# Side-chain swaps in an antibody Fv against a DNA transformation protein

Target, a DNA transformation protein from Betaproteobacteria: MNALPVPDRAYTDHCLELLQTLGACTARRMFGGWGLYLDGLMFGLIANERLYLKVDPITEPGWQASGGQPFVYNGRGRSVKMNYYSPPDETLESPAAMAPWARLALEAALRARAARPASSGSRARRPALKGKRAGGPGRRPTKR

Starting Fv: VH: QVQLQESGPGLVKPSQTLSLTCSFSGFSLSTYTVFLGWIRQPSGKGLEWLAYIQWKGEKVYNPSLKSRLTISKDTSKNQVSLKITSVTAADTAVYFCARKGFFGIDYWGQGTLVTVSS VL: DIQMTQSTSSLSASVGDRVTITCRASQRQDFMVAWYQQKPGKAVKLLIYYTDILDSGVPSRFSGSGSGTDYTLTISSLQQEDFATYFCQQDYDDSLTFGQGTKLEIK

In silico complex, binder last:
């Protein structure tokens, strides 16, 4: 887009810094805001300089219990609750405070992508027997 | 109630400048998620976006046409205007005023036909 | 420069049929796709945004689906008033490209 001026990125860059525990997140300009991505997967958005993170039915109760506010889009006189919530105020203090919420957003985005595959042509296939494990055989779960 | 109404010249000669005006009501361009702009459709053909503008003066132009396009606003009159320079027969189309929200283009005018002909 | 391709330019169907219109993007859209209806002599109307969210007042027989590069609009039981041209549009970035349109003709 050769002639479009870049909007002020100060808030967006701050959000990317808070989300850095997920990895190399990027922001892509949209009309009215920004989309937030990891490896091409959208997990958040910024509208009116406010961060919203993806939720799904598994995670939404926790977001509501934390006092998160849903992103409500008002199109053509009807309010539509989108599946994105603002994170709690404490998350804005540091990447460490944001990290649990950022991970929930990424997990919700991954589940949404898995629920909408183009097709499931492969079934009943086992993973390869060996050589692909990152952790090795015989590892035991650690207590958390 | 959101309303968008296009006004245009009807007929423009080749090489001249085409000027369009969209009068709007029922919303304010000061809404951060709202752009107002222009989409055109040649007869029997698809839709082509041209340009959008918001209250802070941010402008978005179709890059294939940008050198010929100028979008502007007059907030005192609730109007957005588009100029297309050096028109040819390829610019003959119905021109729609349209409102872009955060998702989708949620309001469209009825359109105004502009014919470029000698 | 995101291209949106509707490979079917015209589709004939009868009232009551289930109709599916497809749209393919030249790159991943992450659900940022909208659908529009244009009836002859009428303004264009937004039907669906963000892949599957119906705009206000759109009948429930319309639905959307898709992911990645492949997106669809479905009319579950075609009505006489659904004779129109349907466009997909990428909503992923500010270039706002449209598919070429699929004209739905009633048999």
């Amino acid at each position: 887009m050769n002639a479009l001026p870049v909007p002020d990125r100060a808030y967006t860059d701050h959000c990317l810094e808070l989300l850095q525990t997920l990895g190399a997140c990027t922001a892509r300009r949209m009309f009215g805001g920004w989309g937030l991505y990891l490896d091409g997967l959208m997990f958040g958005l910024i509208a009116n300089e406010r961060l919203y993170l993806k939720v799904d039915p598994i995670t939404e109760p926790g977001w509501q219990a934390s006092g998160g506010q849903p992103f409500v889009y008002n199109g053509r006189g009807r309010s539509v609750k989108m599946n994105y919530y603002s994170p709690p105020d404490e998350t804005l203090e540091s990447p460490a405070a944001m990290a649990p919420w950022a991970r929930l957003a990424l997990e919700a985005a991954l589940r949404a992508r898995a629920a909408r595959p183009a097709s499931s042509g492969s079934r009943a296939r086992r993973p390869a027997l060996k050589g692909k494990r990152a952790g090795g055989p015989g590892r035991r779960p650690t207590k958390r | 109630q959101v309303q968008l109404q296009e006004s245009g010249p009807g007929l423009v000669k080749p090489s001249q400048t085409l000027s369009l005006t969209c009068s709007f009501s029922g919303f304010s361009l000061s809404t951060y998620t709202v752009f107002l702009g222009w989409i055109r459709q040649p007869s029997g053909k698809g839709l082509e976006w041209l340009a959008y503008i918001q209250w802070k003066g941010e402008k978005v132009y179709n890059p294939s046409l940008k050198s010929r396009l100028t979008i502007s606003k007059d907030t005192s009159k609730n109007q957005v205007s588009l100029k297309i320079t050096s028109v040819t027969a390829a610019d003959t189309a119905v021109y729609f005023c349209a409102r872009k929200g955060f998702f989708g283009i949620d309001y469209w005018g009825q359109g105004t036909l502009v014919t470029v002909s000698s | 420069d995101i291209q949106m391709t509707q490979s079917t330019s015209s589709l004939s169907a009868s009232v009551g049929d289930r109709v599916t219109i497809t749209c393919r993007a030249s790159q991943r859209q992450d659900f940022m796709v909208a659908w529009y209806q244009q009836k002859p002599g009428k303004a264009v109307k937004l039907l669906i945004y963000y892949t599957d969210i119906l705009d206000s007042g759109v009948p429930s027989r319309f639905s959307g689906s898709g992911s990645g590069t492949d997106y669809t609009l479905t009319i579950s039981s075609l009505q006489q008033e659904d004779f129109a041209t349907y466009f997909c549009q990428q909503d992923y970035d500010d270039s706002l490209t449209f598919g070429q349109g699929t004209k739905l003709e009633i048999k």

The site spans several strands and loops of the target. It offers nonpolar and aromatic side chains, including M30, F31, M42, L45, F71, Y73 and M82, alongside the basic R28, R29 and R76.

Binder residues carry H: or L: for the heavy or light chain, target residues have no prefix, and numbering is sequential along each chain. All structures and binding effects here are computed, and none has been checked by experiment. Each variant is compared with the baseline, the best design so far.

## H:G104V

What does H:G104V, in CDR-H3, do to target engagement?

Prediction: Probably stronger engagement.

The starting Fv cannot be placed reliably on the target, while the variant settles with H:V104 against Y73. Valine adds nonpolar surface and restricts the backbone, either of which may help. This becomes the baseline.

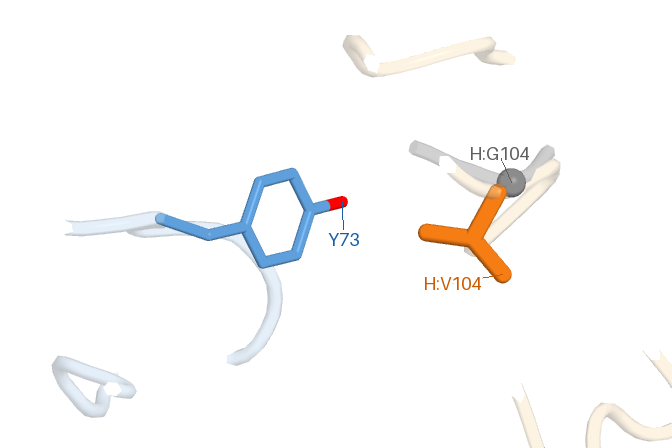
H:G104V beside Y73, with the old side chain gray, the new one orange and target residues blue. Each close-up shows one of several predicted models, with close polar atoms joined by dashes; only those that persist from model to model count as bonds in the text.

## H:G101Y, H:F103W and L:M32F

Do H:G101Y and H:F103W in CDR-H3, with L:M32F in CDR-L1, make a better or a worse binder?

Prediction: A far better binder.

H:G101 only grazes Y73, whereas tyrosine lies along Y73, N74 and G75. H:F103 contacts F71 and M82; tryptophan meets F31, Y73 and M82. L:F32 keeps methionine's contact with M42 and trades M30 for F31 and Y84. Added aromatic surface plausibly suits this nonpolar site, but the Fv also moves, and no single swap can take the credit. All three carry forward.

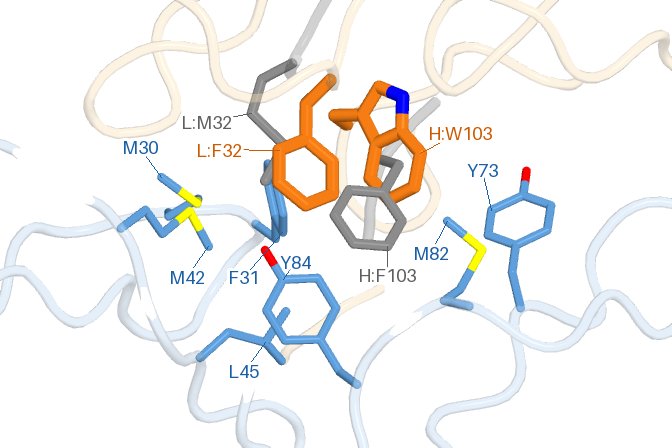
H:F103W and L:M32F among M30, F31, M42, Y73, M82 and Y84.

## H:F35M, L:Y50W and L:Y92F

Would a variant with H:F35M (CDR-H1), L:Y50W (CDR-L2) and L:Y92F (CDR-L3) bind less well than the baseline?

Prediction: No, it would bind better.

L:Y50 rests on M82, and the larger tryptophan also reaches F71 and Y73. L:F92 keeps R28 and adds Y37, while position H:35 switches from G32 to F31. As the Fv repositions, H:R99 gains a hydrogen bond to the G75 backbone. Broader aromatic packing may explain the joint gain. All three swaps enter the baseline.

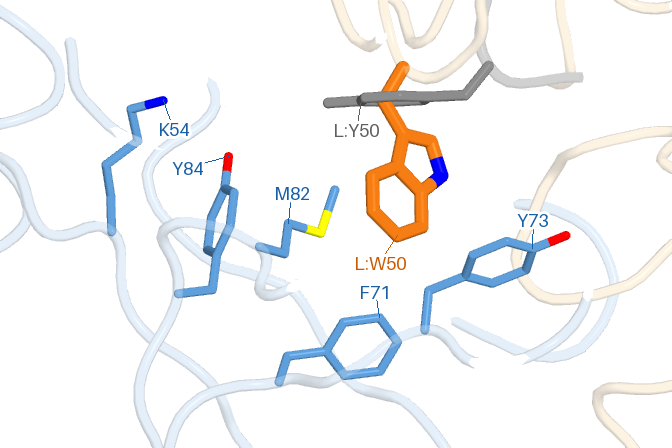
L:Y50W with F71, Y73 and M82.

## L:F32H, L:D52E and L:D55P

Predict the consequence of L:F32H in CDR-L1 with L:D52E and L:D55P in CDR-L2: how does engagement change?

Prediction: Probably much weaker engagement.

In the baseline, L:F32 nestles among M30, M42, L45 and M82, L:D55 forms a salt bridge with R76, and L:D52 skims R116. The variant has no reliable pose to inspect. A polar ring in a nonpolar patch and the removal of R76's partner are both plausible costs. The baseline stays.

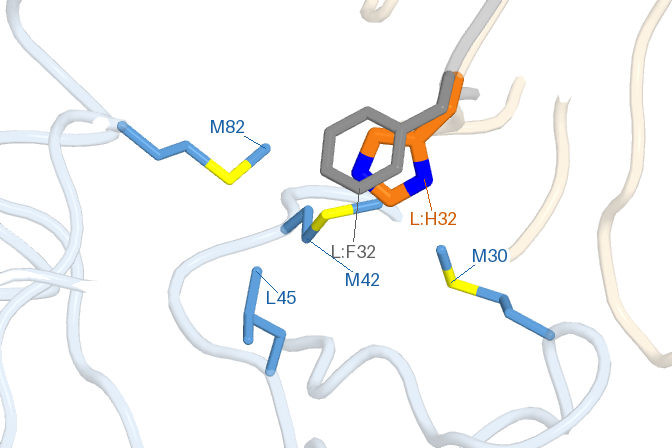
L:F32H laid onto the baseline's pose, with M30, M42, L45 and M82.

## H:T33Q and H:M35F

Is the binder better or worse with H:T33Q and H:M35F, both in CDR-H1?

Prediction: A better binder.

H:T33 hydrogen-bonds to N48, while the longer glutamine bonds to the backbone of F31 and G32. Position H:35 regains its original phenylalanine and still contacts F31. The pose adjusts, bringing H:W55 onto G32. A closer fit around this loop may be the benefit, and both swaps are kept.

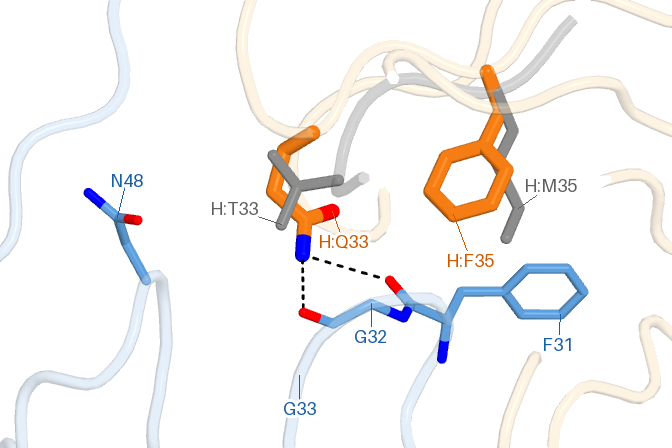
H:T33Q and H:M35F with F31, G32, G33 and N48.

## L:F32Y

Would the CDR-L1 variant L:F32Y bind less well than the baseline?

Prediction: Yes, less well.

Tyrosine keeps M82 and picks up Y84, but leaves M30, M42 and L45. It differs only by a hydroxyl, which probably fits poorly among those nonpolar side chains. L:F32 stays.

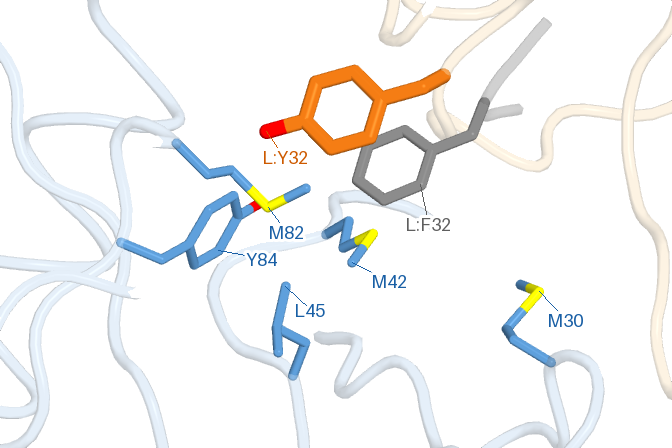
L:F32Y with M30, M42, L45, M82 and Y84.

## H:F102L

What follows for engagement from H:F102L, in CDR-H3?

Prediction: Probably little or no change.

Leucine lies against F71 and Y73, as phenylalanine does, which suggests that this contact needs no aromatic ring. With no clear gain, the baseline keeps H:F102.

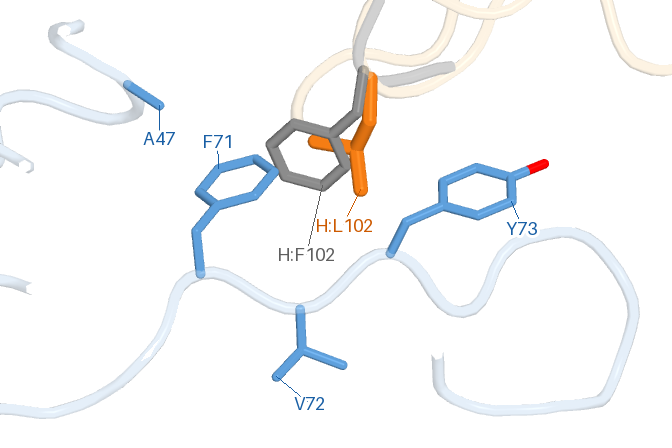
H:F102L with A47, F71, V72 and Y73.

## H:W103I

Does H:W103I, in CDR-H3, give a better or a worse binder?

Prediction: A far worse binder.

In the current baseline, H:W103 contacts M30, L45, A47 and F71 and hydrogen-bonds to the backbone of M30 and F31. Isoleucine merely brushes F31, and the displaced Fv loses hydrogen bonds to G75 and Y73. The small, branched side chain probably cannot span the space the indole fills. The swap is dropped.

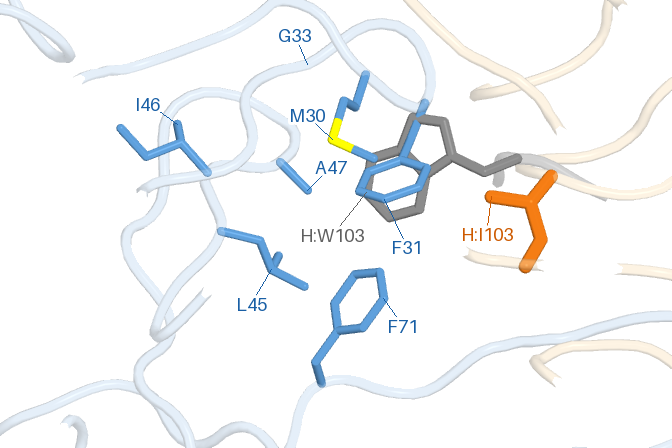
H:W103I with M30, F31, L45, A47 and F71.

## L:F31E, L:W50Y and L:I53V

Would combining L:F31E in CDR-L1 with L:W50Y and L:I53V in CDR-L2 weaken binding?

Prediction: Yes, by a wide margin.

Tyrosine at L:50 keeps M82 but gives up F71 and Y73. L:F31 has no persistent partner, and glutamate hardly reaches K54. L:V53 sits more fully against V80 than isoleucine does. The lost aromatic packing is a likely cost, though it is not tested separately and the pose changes. None is kept.

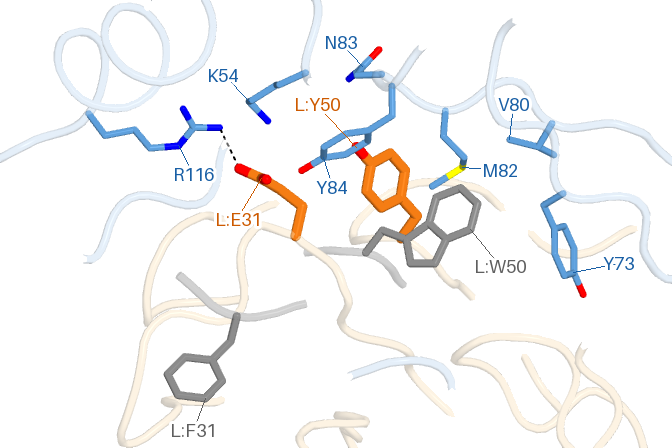
L:W50Y and L:F31E with K54, Y73, V80 and M82.

## H:Y32S, H:W103F and L:D93E

How does engagement respond to H:Y32S (CDR-H1), H:W103F (CDR-H3) and L:D93E (CDR-L3)?

Prediction: Probably weaker engagement.

H:S32 hydrogen-bonds to N48 but lacks tyrosine's packing against A47 and N48. H:F103 still packs broadly, yet loses L45 and tryptophan's hydrogen bonds to the target backbone. L:E93 preserves the R28 salt bridge and the backbone bond to R29, so suspicion falls on the heavy-chain swaps. The baseline is unchanged.

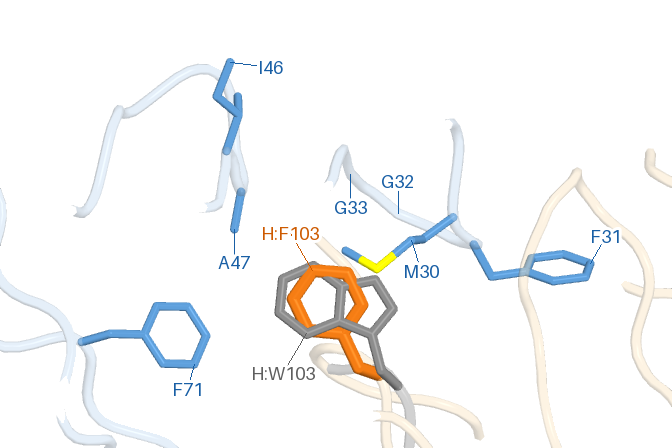
H:W103F with M30, F31, G32, G33, A47 and F71.

## H:F102M and L:D91S

Would you judge the binder better or worse with H:F102M in CDR-H3 and L:D91S in CDR-L3?

Prediction: A far worse binder.

Methionine retains F71 and Y73, while serine nearly loses the contact L:D91 makes with F31. Elsewhere, H:Q33 loses its hydrogen bond to F31 and H:W49 its packing there. Since H:102 tolerates leucine, L:D91S is the likelier cause, although methionine may contribute. Neither carries forward.

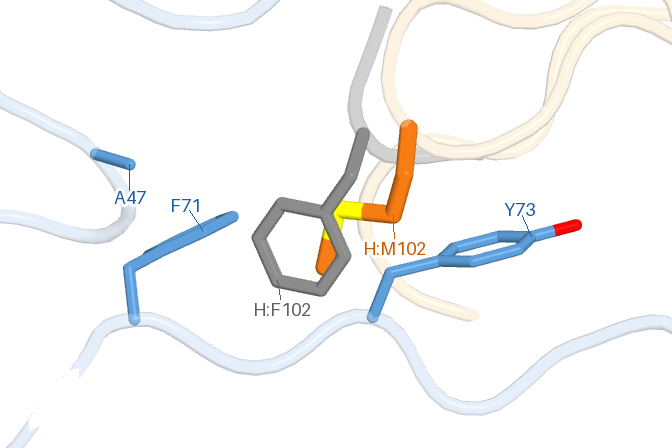
H:F102M with A47, F71 and Y73.

## L:D94Y

Would the CDR-L3 variant L:D94Y bind less well than the baseline?

Prediction: Yes, less well.

L:D94 forms a salt bridge with R29 and a hydrogen bond to the F31 backbone. Tyrosine touches both residues and hydrogen-bonds to R29, but the charge pair and backbone bond disappear as the Fv shifts. A compact carboxylate seems to suit this spot better, and L:D94 stays.

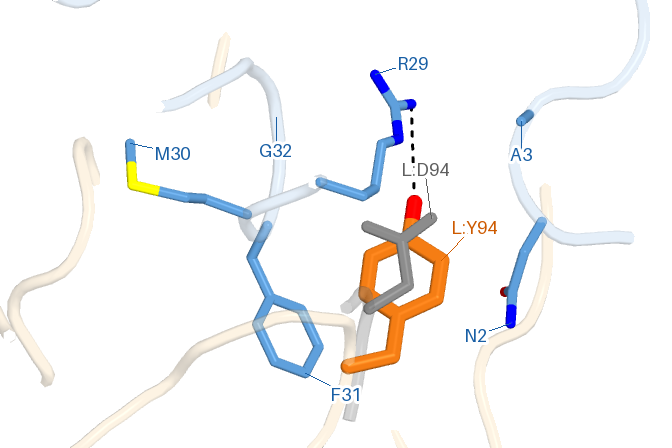
L:D94Y with R29, M30, F31 and G32.

## H:Y32S, L:Q29L and L:D91S

What happens to engagement with H:Y32S (CDR-H1), L:Q29L (CDR-L1) and L:D91S (CDR-L3)?

Prediction: Probably much weaker engagement.

L:Q29 hydrogen-bonds to R28 and Y37; leucine, lacking the amide, finds no lasting contact. L:S91 lets go of F31, and H:S32 again bonds to N48 without tyrosine's packing. These losses may add up, but their shares are unknown. The baseline holds.

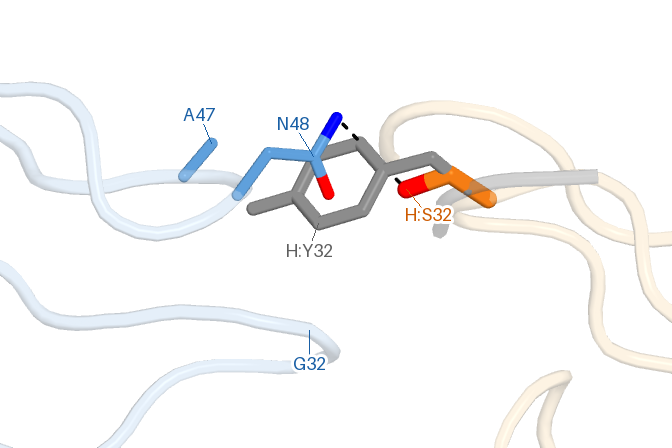
H:Y32S with G32, A47 and N48.

## H:V60H and L:F31E

Do H:V60H in CDR-H2 and L:F31E in CDR-L1 make a better or a worse binder?

Prediction: A worse binder.

Histidine contacts target F31 as valine does, and L:E31 gains a salt bridge with K54 where phenylalanine has no steady partner. These local contacts do not explain the decline. It may stem from the altered pose, in which H:W103 leaves L45 and A47 and L:Q29 loses its bond to R28. Both swaps are dropped.

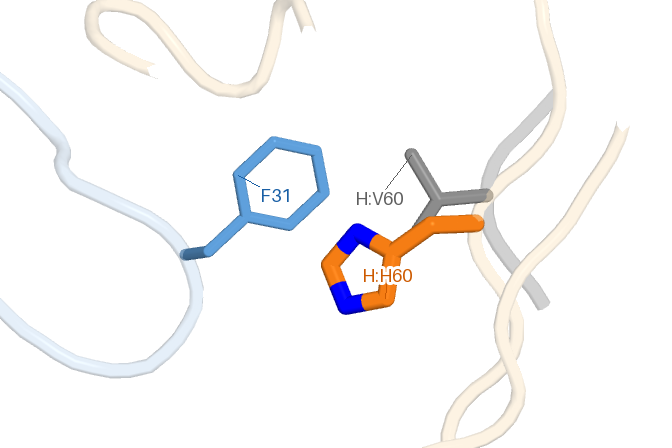
H:V60H beside target F31.

## The resulting design

The best design is the baseline reached with H:T33Q and H:M35F, predicted to bind far better than the start and with a confidently modeled interface. Its net swaps are H:T33Q, H:G101Y, H:F103W, H:G104V, L:M32F, L:Y50W and L:Y92F.

Final Fv: VH: QVQLQESGPGLVKPSQTLSLTCSFSGFSLSTYQVFLGWIRQPSGKGLEWLAYIQWKGEKVYNPSLKSRLTISKDTSKNQVSLKITSVTAADTAVYFCARKYFWVIDYWGQGTLVTVSS VL: DIQMTQSTSSLSASVGDRVTITCRASQRQDFFVAWYQQKPGKAVKLLIYWTDILDSGVPSRFSGSGSGTDYTLTISSLQQEDFATYFCQQDFDDSLTFGQGTKLEIK

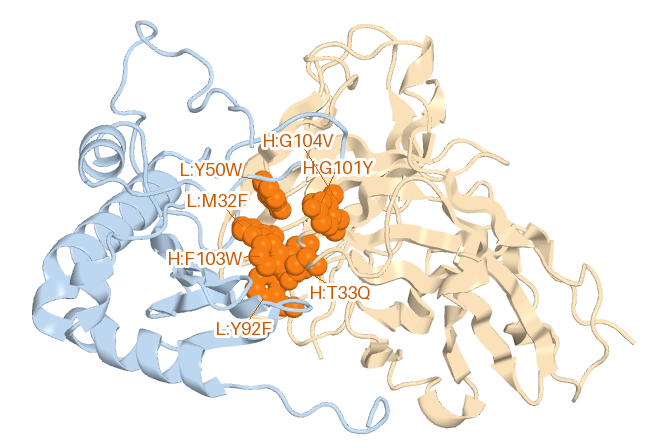
The whole complex, with the target pale blue, the binder pale orange and side chains that differ from the start as orange spheres.

## What this target wants

The predictions favor large hydrophobic rings at the center. Single swaps support tryptophan at H:103, which combines packing with hydrogen bonds to the target backbone, and phenylalanine at L:32, among M30, M42, L45 and M82. Grouped swaps suggest tryptophan at L:50, tyrosine at H:101 and phenylalanine at L:92. H:102 accepts phenylalanine or leucine, and valine is favored over glycine at H:104.

Around this core, they favor aspartate at L:94 facing R29 and, less directly, acids at L:93 and L:55 facing R28 and R76. Glutamines at H:33 and L:29 supply hydrogen bonds, H:Y32 covers A47 and N48, and L:D91 helps enclose target F31.

The predictions argue against shrinking H:103, putting a polar ring at L:32 or trading the L:94 carboxylate for tyrosine. Serine at H:32 or L:91 and glutamate at L:31 also deserve caution, although each is tried only in combination.